# Nanobody substitutions against an AcrR family regulator

The target was an AcrR family DNA-binding transcriptional regulator from Actinomycetes.

Target sequence: MSVRRPHRRHGGRRTQQERRSATQARLLEATAEALADLGWAGLSTTEVSRRAGVSRGAQQHHYPTKMELVAAALEHLLNRLRDEYQQAYAALPDERRNVAGALDLFWEMLRQPPAIALLELALAGRTDETLRGLSADLNERVVAIIKEVFHELFPESLPEEMVDTTIRALFALLVGLSLQNSLDNDAHGHQAAVLAQVKAVANLLIPDDKGAAP

Starting nanobody, numbered sequentially along the chain: QVQLQESGGGLVQTGGSLRLSCKASGRTFSKQAIAWSRQAPGKQREFVASIGVGGWLTYYSGSVKGRFTVSRDNAKETVYLQMNDLKPEDSAVYYCAAIDVSTKKGGLSARGYWGRGTQVTVSS

All structures and binding effects described here were predicted by computation, and none was measured.

## Step 1: A33G

A33G, in CDR1, came out behind the starting design in the prediction. The alanine had rested against target Q87, and the glycine variant could not be placed reliably. Losing the methyl group may have removed a close contact or loosened the backbone. The starting design remained the template, the best design so far.

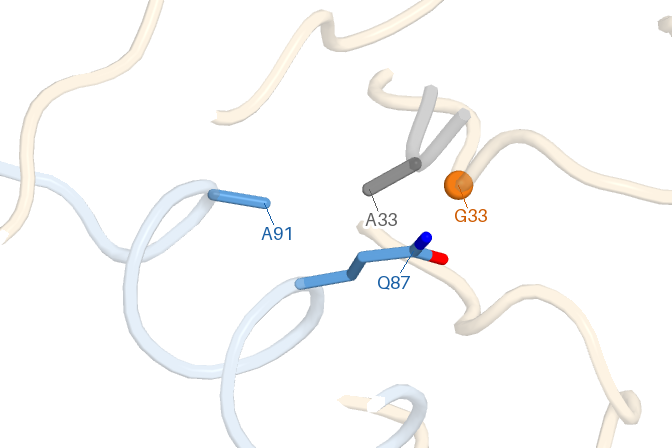
A33G near target Q87 and A91, with the old side chain gray, the new one orange and target residues blue. Here and below, any dashes link polar atoms that lie close in one sampled model; the discussion ignores those that don't recur across predictions.

## Step 2: L57F

With L57F in CDR2, the design fell far behind. The leucine had nestled among target A88, L105, E108 and M109, whereas phenylalanine gave no dependable binding pose. Its rigid ring was probably a poor fit for this largely nonpolar pocket.

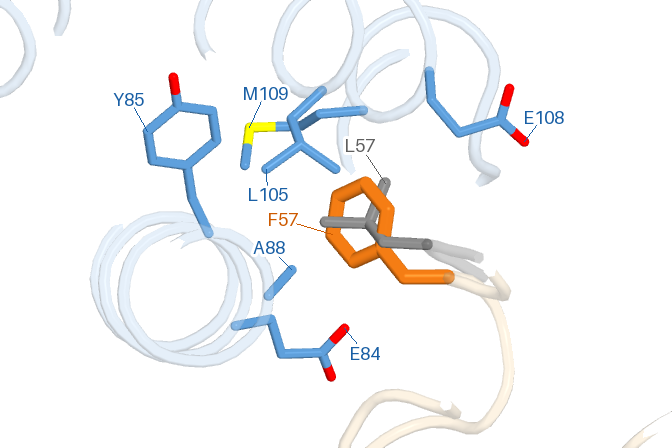
L57F with target A88, L105, E108 and M109.

## Step 3: T103K

The CDR3 substitution T103K came out level with the template and was not kept. Lysine retained threonine's contact with target E152 but brought a positive charge near target R82, so attraction and repulsion may have offset each other.

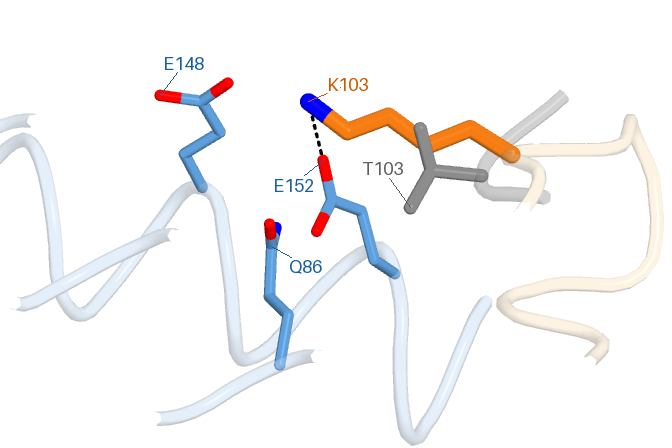
T103K with target Q86, E148 and E152.

## Step 4: G107L

G107L, also in CDR3, left the prediction about even. Glycine had only grazed target E152. In a shifted pose, leucine met target A91 and made a backbone hydrogen bond to target D94, while binder L108 lost its contacts with target Y89, E152 and L153. This apparent exchange of contacts was not carried forward.

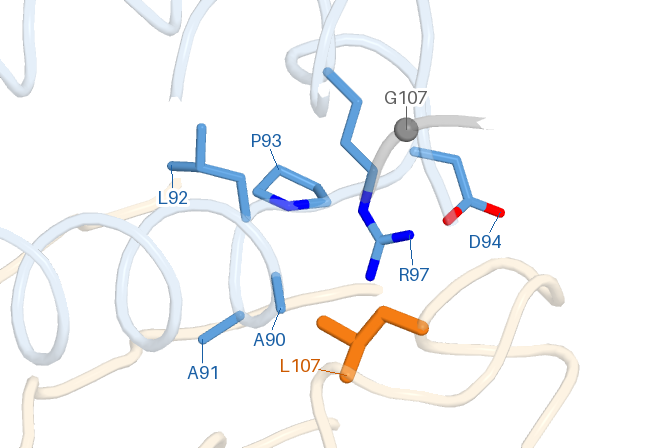
G107L with target A91 and D94, the old binder overlaid on the new pose.

## Step 5: V53R

V53R in CDR2 finished neither ahead nor behind. Valine had lain against target E84 and Q87, whereas arginine merely brushed these and D83. The nearby acidic side chains offered a positive charge no evident reward, and valine stayed.

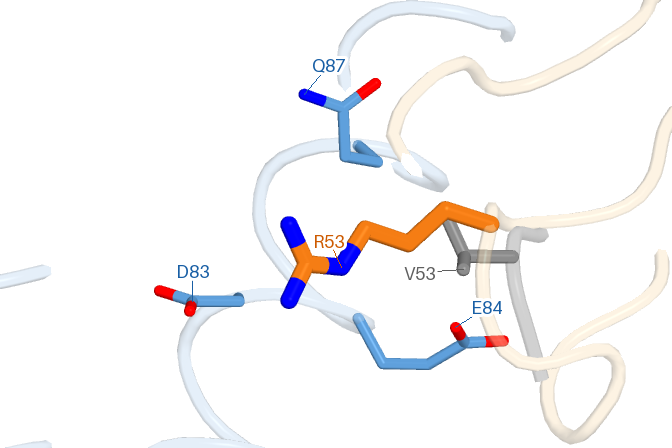
V53R with target D83, E84 and Q87.

## Step 6: G107V

G107V came out ahead in the prediction and became the template. Valine reached target P155, a nonpolar contact that glycine had lacked, although binder G54 lost its hydrogen bond to target E84 and binder L108 left target Y89. The compact side chain seemed to suit this spot better than leucine, which had shifted the pose.

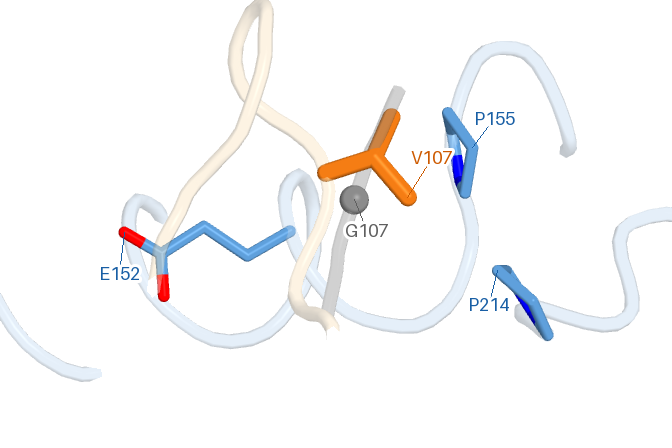
G107V with target E152, P155 and P214.

## Step 7: L57S

L57S put the design far behind the template. The contacts of leucine with target A88, L105, E108 and M109 gave way to an uncertain pose. Small, polar serine presumably left the pocket unfilled.

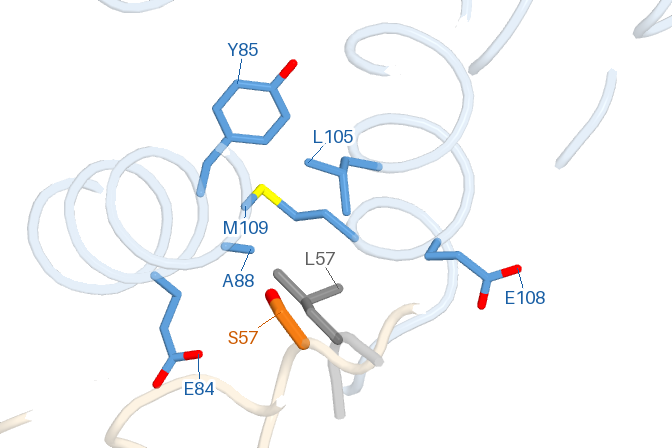
L57S with target A88, L105, E108 and M109.

## Step 8: Y59I

After Y59I in CDR2, the prediction placed the design far behind. Tyrosine had lain against target L92, P93 and R96 and hydrogen-bonded to the arginine. Isoleucine, which yielded no reliable pose, has neither the flat ring nor the hydroxyl, and the step did not separate their roles.

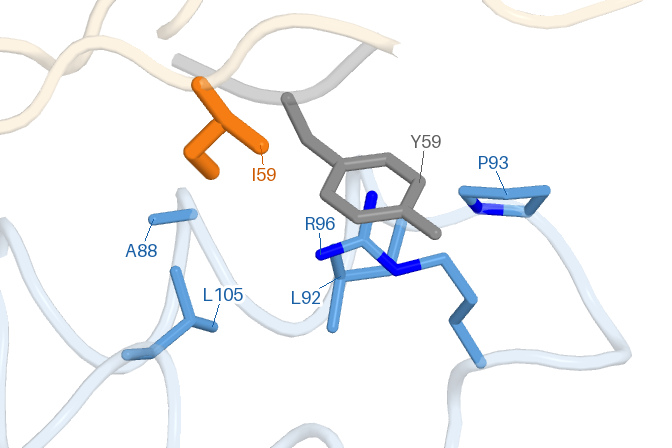
Y59I with target L92, P93 and R96.

## Step 9: G54F

G54F in CDR2 moved the design far ahead and was adopted. Where glycine had hardly reached target E84, phenylalanine lay against R80 and E84, and its backbone hydrogen-bonded to E84. Elsewhere, binder A33 and V53 gained backbone hydrogen bonds to target Q87 and E84 respectively, and binder W56 reached target L81. The ring probably covered the aliphatic stems of the charged side chains and helped seat the loop on the helix.

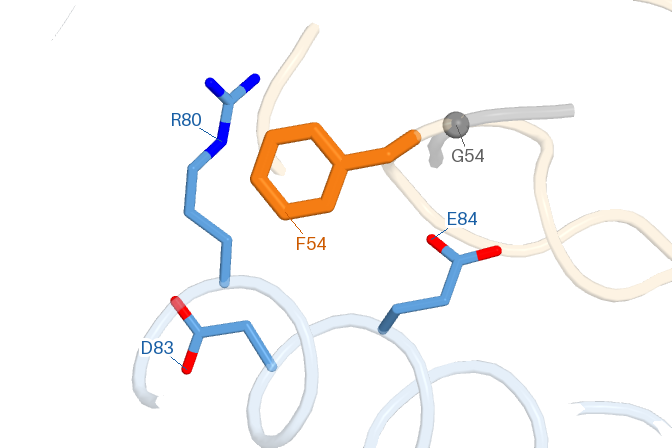
G54F with target R80, D83 and E84.

## Step 10: Q32S

The prediction was essentially unchanged by Q32S in CDR1. A faint contact with target Q87 became a backbone hydrogen bond, but a new bond may gain little if it merely replaces one to water. Glutamine was retained.

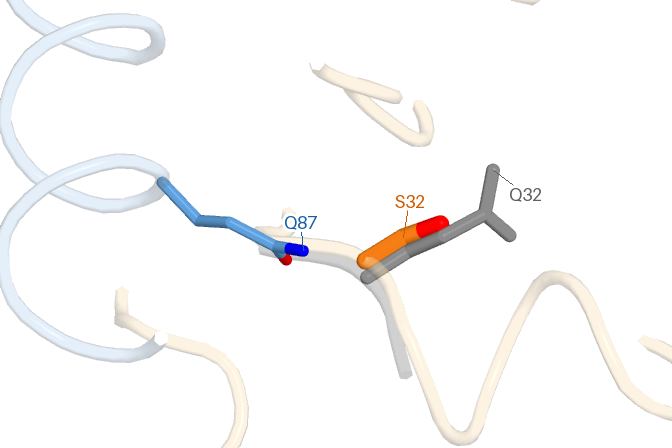
Q32S with target Q87.

## Step 11: I99L

I99L in CDR3 drew level with the template and was set aside. Both isomers rested on target A90 and A91, suggesting that this surface was insensitive to where the side chain branched.

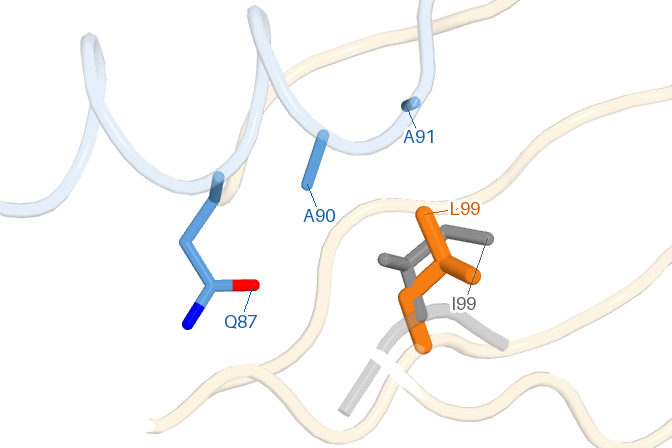
I99L with target Q87, A90 and A91.

## Step 12: L57I

L57I came out far behind. Like leucine in the current template, isoleucine touched target E84, Y85, A88, L105, E108 and M109 and made a backbone hydrogen bond to E84. Binder S50 lost target A91, and binder Y59 gained target L105. These small differences did not explain so large a setback, though branching nearer the backbone may have strained the fit.

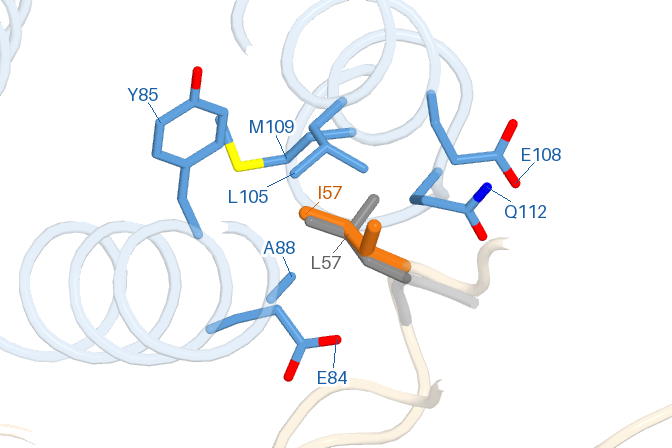
L57I with target E84, Y85, A88, L105, E108 and M109.

## Step 13: S50G

S50G in CDR2 also landed far behind. Serine had sat against target A91, and with glycine the binder's placement became uncertain. As at position 33, even a small side chain appeared to matter, whether for contact or for local rigidity.

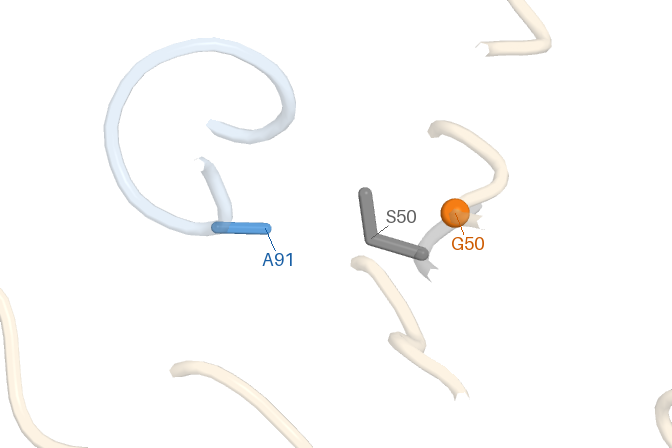
S50G with target A91.

## Step 14: L57E

L57E left the design trailing far behind, with no trustworthy pose. Glutamate in leucine's place would bring a negative charge into a partly hydrophobic pocket bordered by target E84 and E108, plausibly incurring both desolvation and repulsion.

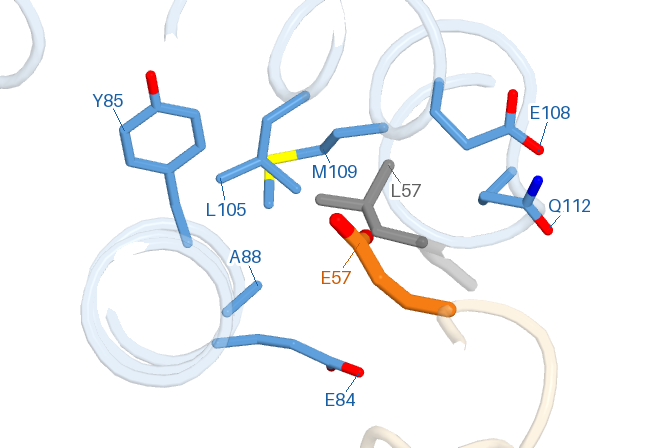
L57E with target E84, A88, L105, E108 and M109.

## Step 15: I99S

I99S made no appreciable difference to the prediction and was not kept. Serine still touched target A90 and A91 and added a hydrogen bond to Q87, while binder V107 and L108 let go of target P155 and E152 respectively. A large hydrophobic side chain thus seemed optional here.

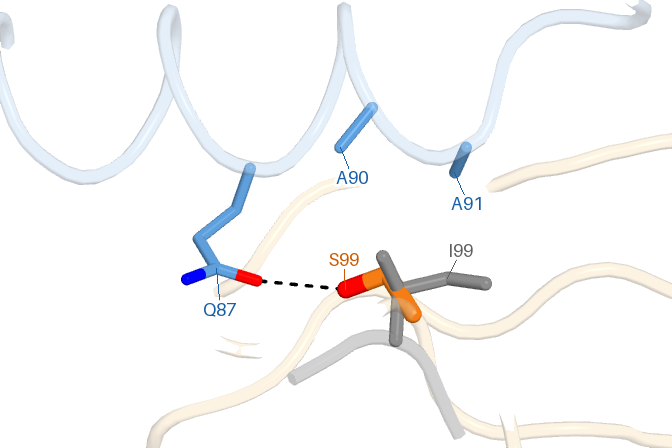
I99S with target Q87, A90 and A91.

## Step 16: S109L

S109L in CDR3 came out about even, and serine stayed. Leucine turned a glancing contact with target P214 into a fuller one. That proline ends the chain and may be too mobile to offer much support.

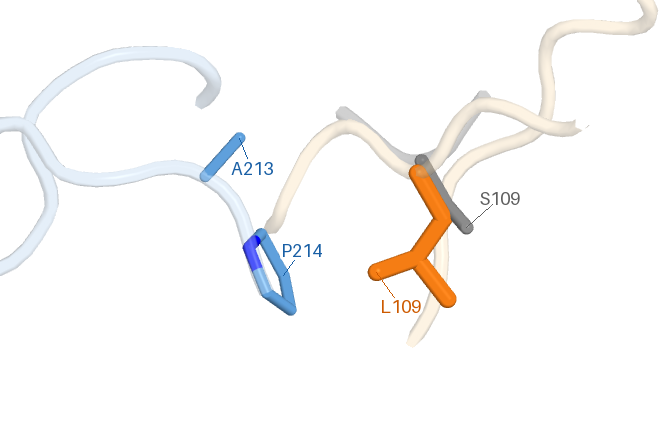
S109L with target A213 and P214.

## Step 17: S109N

With S109N the design again kept pace with the template, without replacing it. Asparagine lost serine's slight touch on target P214 and found no lasting partner. Binder S50 gained a hydrogen bond to the backbone of target A91, while binder V107 and L108 lost target P155 and E152. Position 109 appeared peripheral.

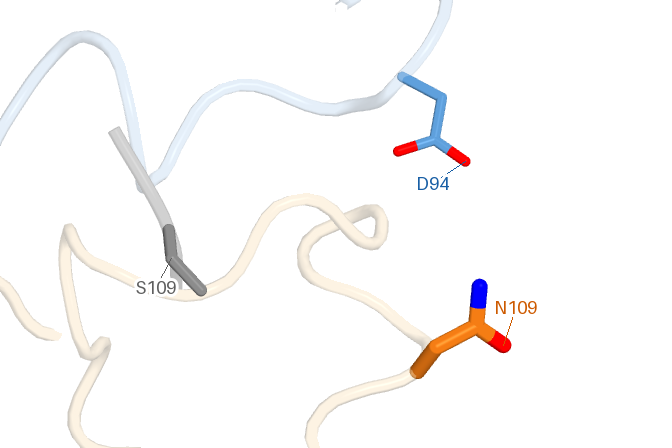
S109N with target D94, the old binder overlaid on the new pose.

## Step 18: V53P

V53P came out ahead in the prediction and was kept. Valine had touched target Q87 and donated a backbone hydrogen bond to E84. Proline, lacking an amide hydrogen, gave up that bond but lay against both residues. Its ring may have held CDR2 in a favorable shape, as neither valine nor arginine could.

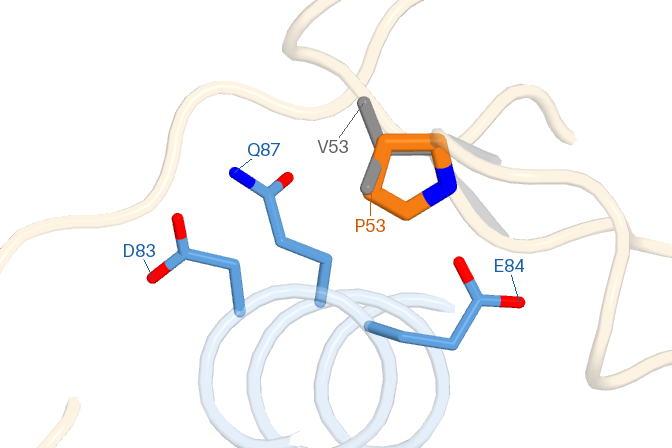
V53P with target D83, E84 and Q87.

## The final design

The best design overall carried V53P/G54F/G107V. It came out far ahead of the start in the prediction, with a confidently modelled interface.

Final sequence: QVQLQESGGGLVQTGGSLRLSCKASGRTFSKQAIAWSRQAPGKQREFVASIGPFGWLTYYSGSVKGRFTVSRDNAKETVYLQMNDLKPEDSAVYYCAAIDVSTKKGVLSARGYWGRGTQVTVSS

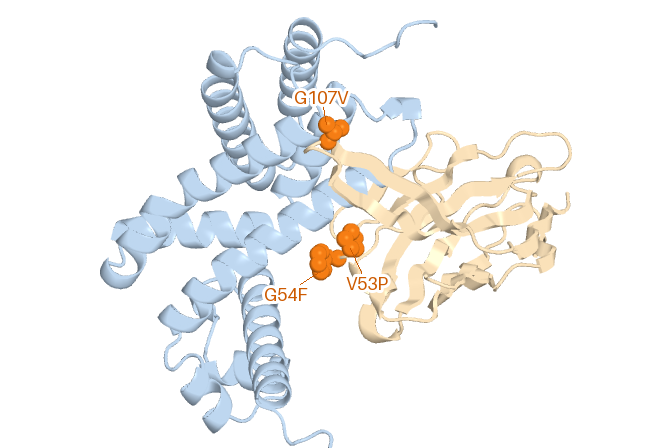
The final complex, with the target pale blue, the binder pale orange and the side chains that differ from the start as orange spheres.

## What the predictions favored

CDR2 carried the core of the modelled interface, along the target helix bearing R80, E84, Q87 and A91. The predictions favored proline at binder position 53 and phenylalanine at 54, where the ring covered target R80 and E84 alongside binder W56, which was never varied. Backbone hydrogen bonds from binder residues 54, 56 and 57 converged on target E84.

Binder position 57 called for leucine in the pocket around target A88, L105 and M109, since aromatic, small polar, acidic and even isomeric replacements all fell far behind. Tyrosine was preferred to isoleucine at 59, against target L92, P93 and R96. The small side chains of binder A33 and S50 were worth keeping, with glycine to be avoided at both.

In CDR3, the predictions favored a compact valine at 107, beside target P155, while binder positions 99, 103 and 109 tolerated the substitutions tried. Added positive charge at 53 or 103 brought no predicted benefit despite acidic neighbors on the target. The gains came from nonpolar side chains whose shapes appeared to suit their sites.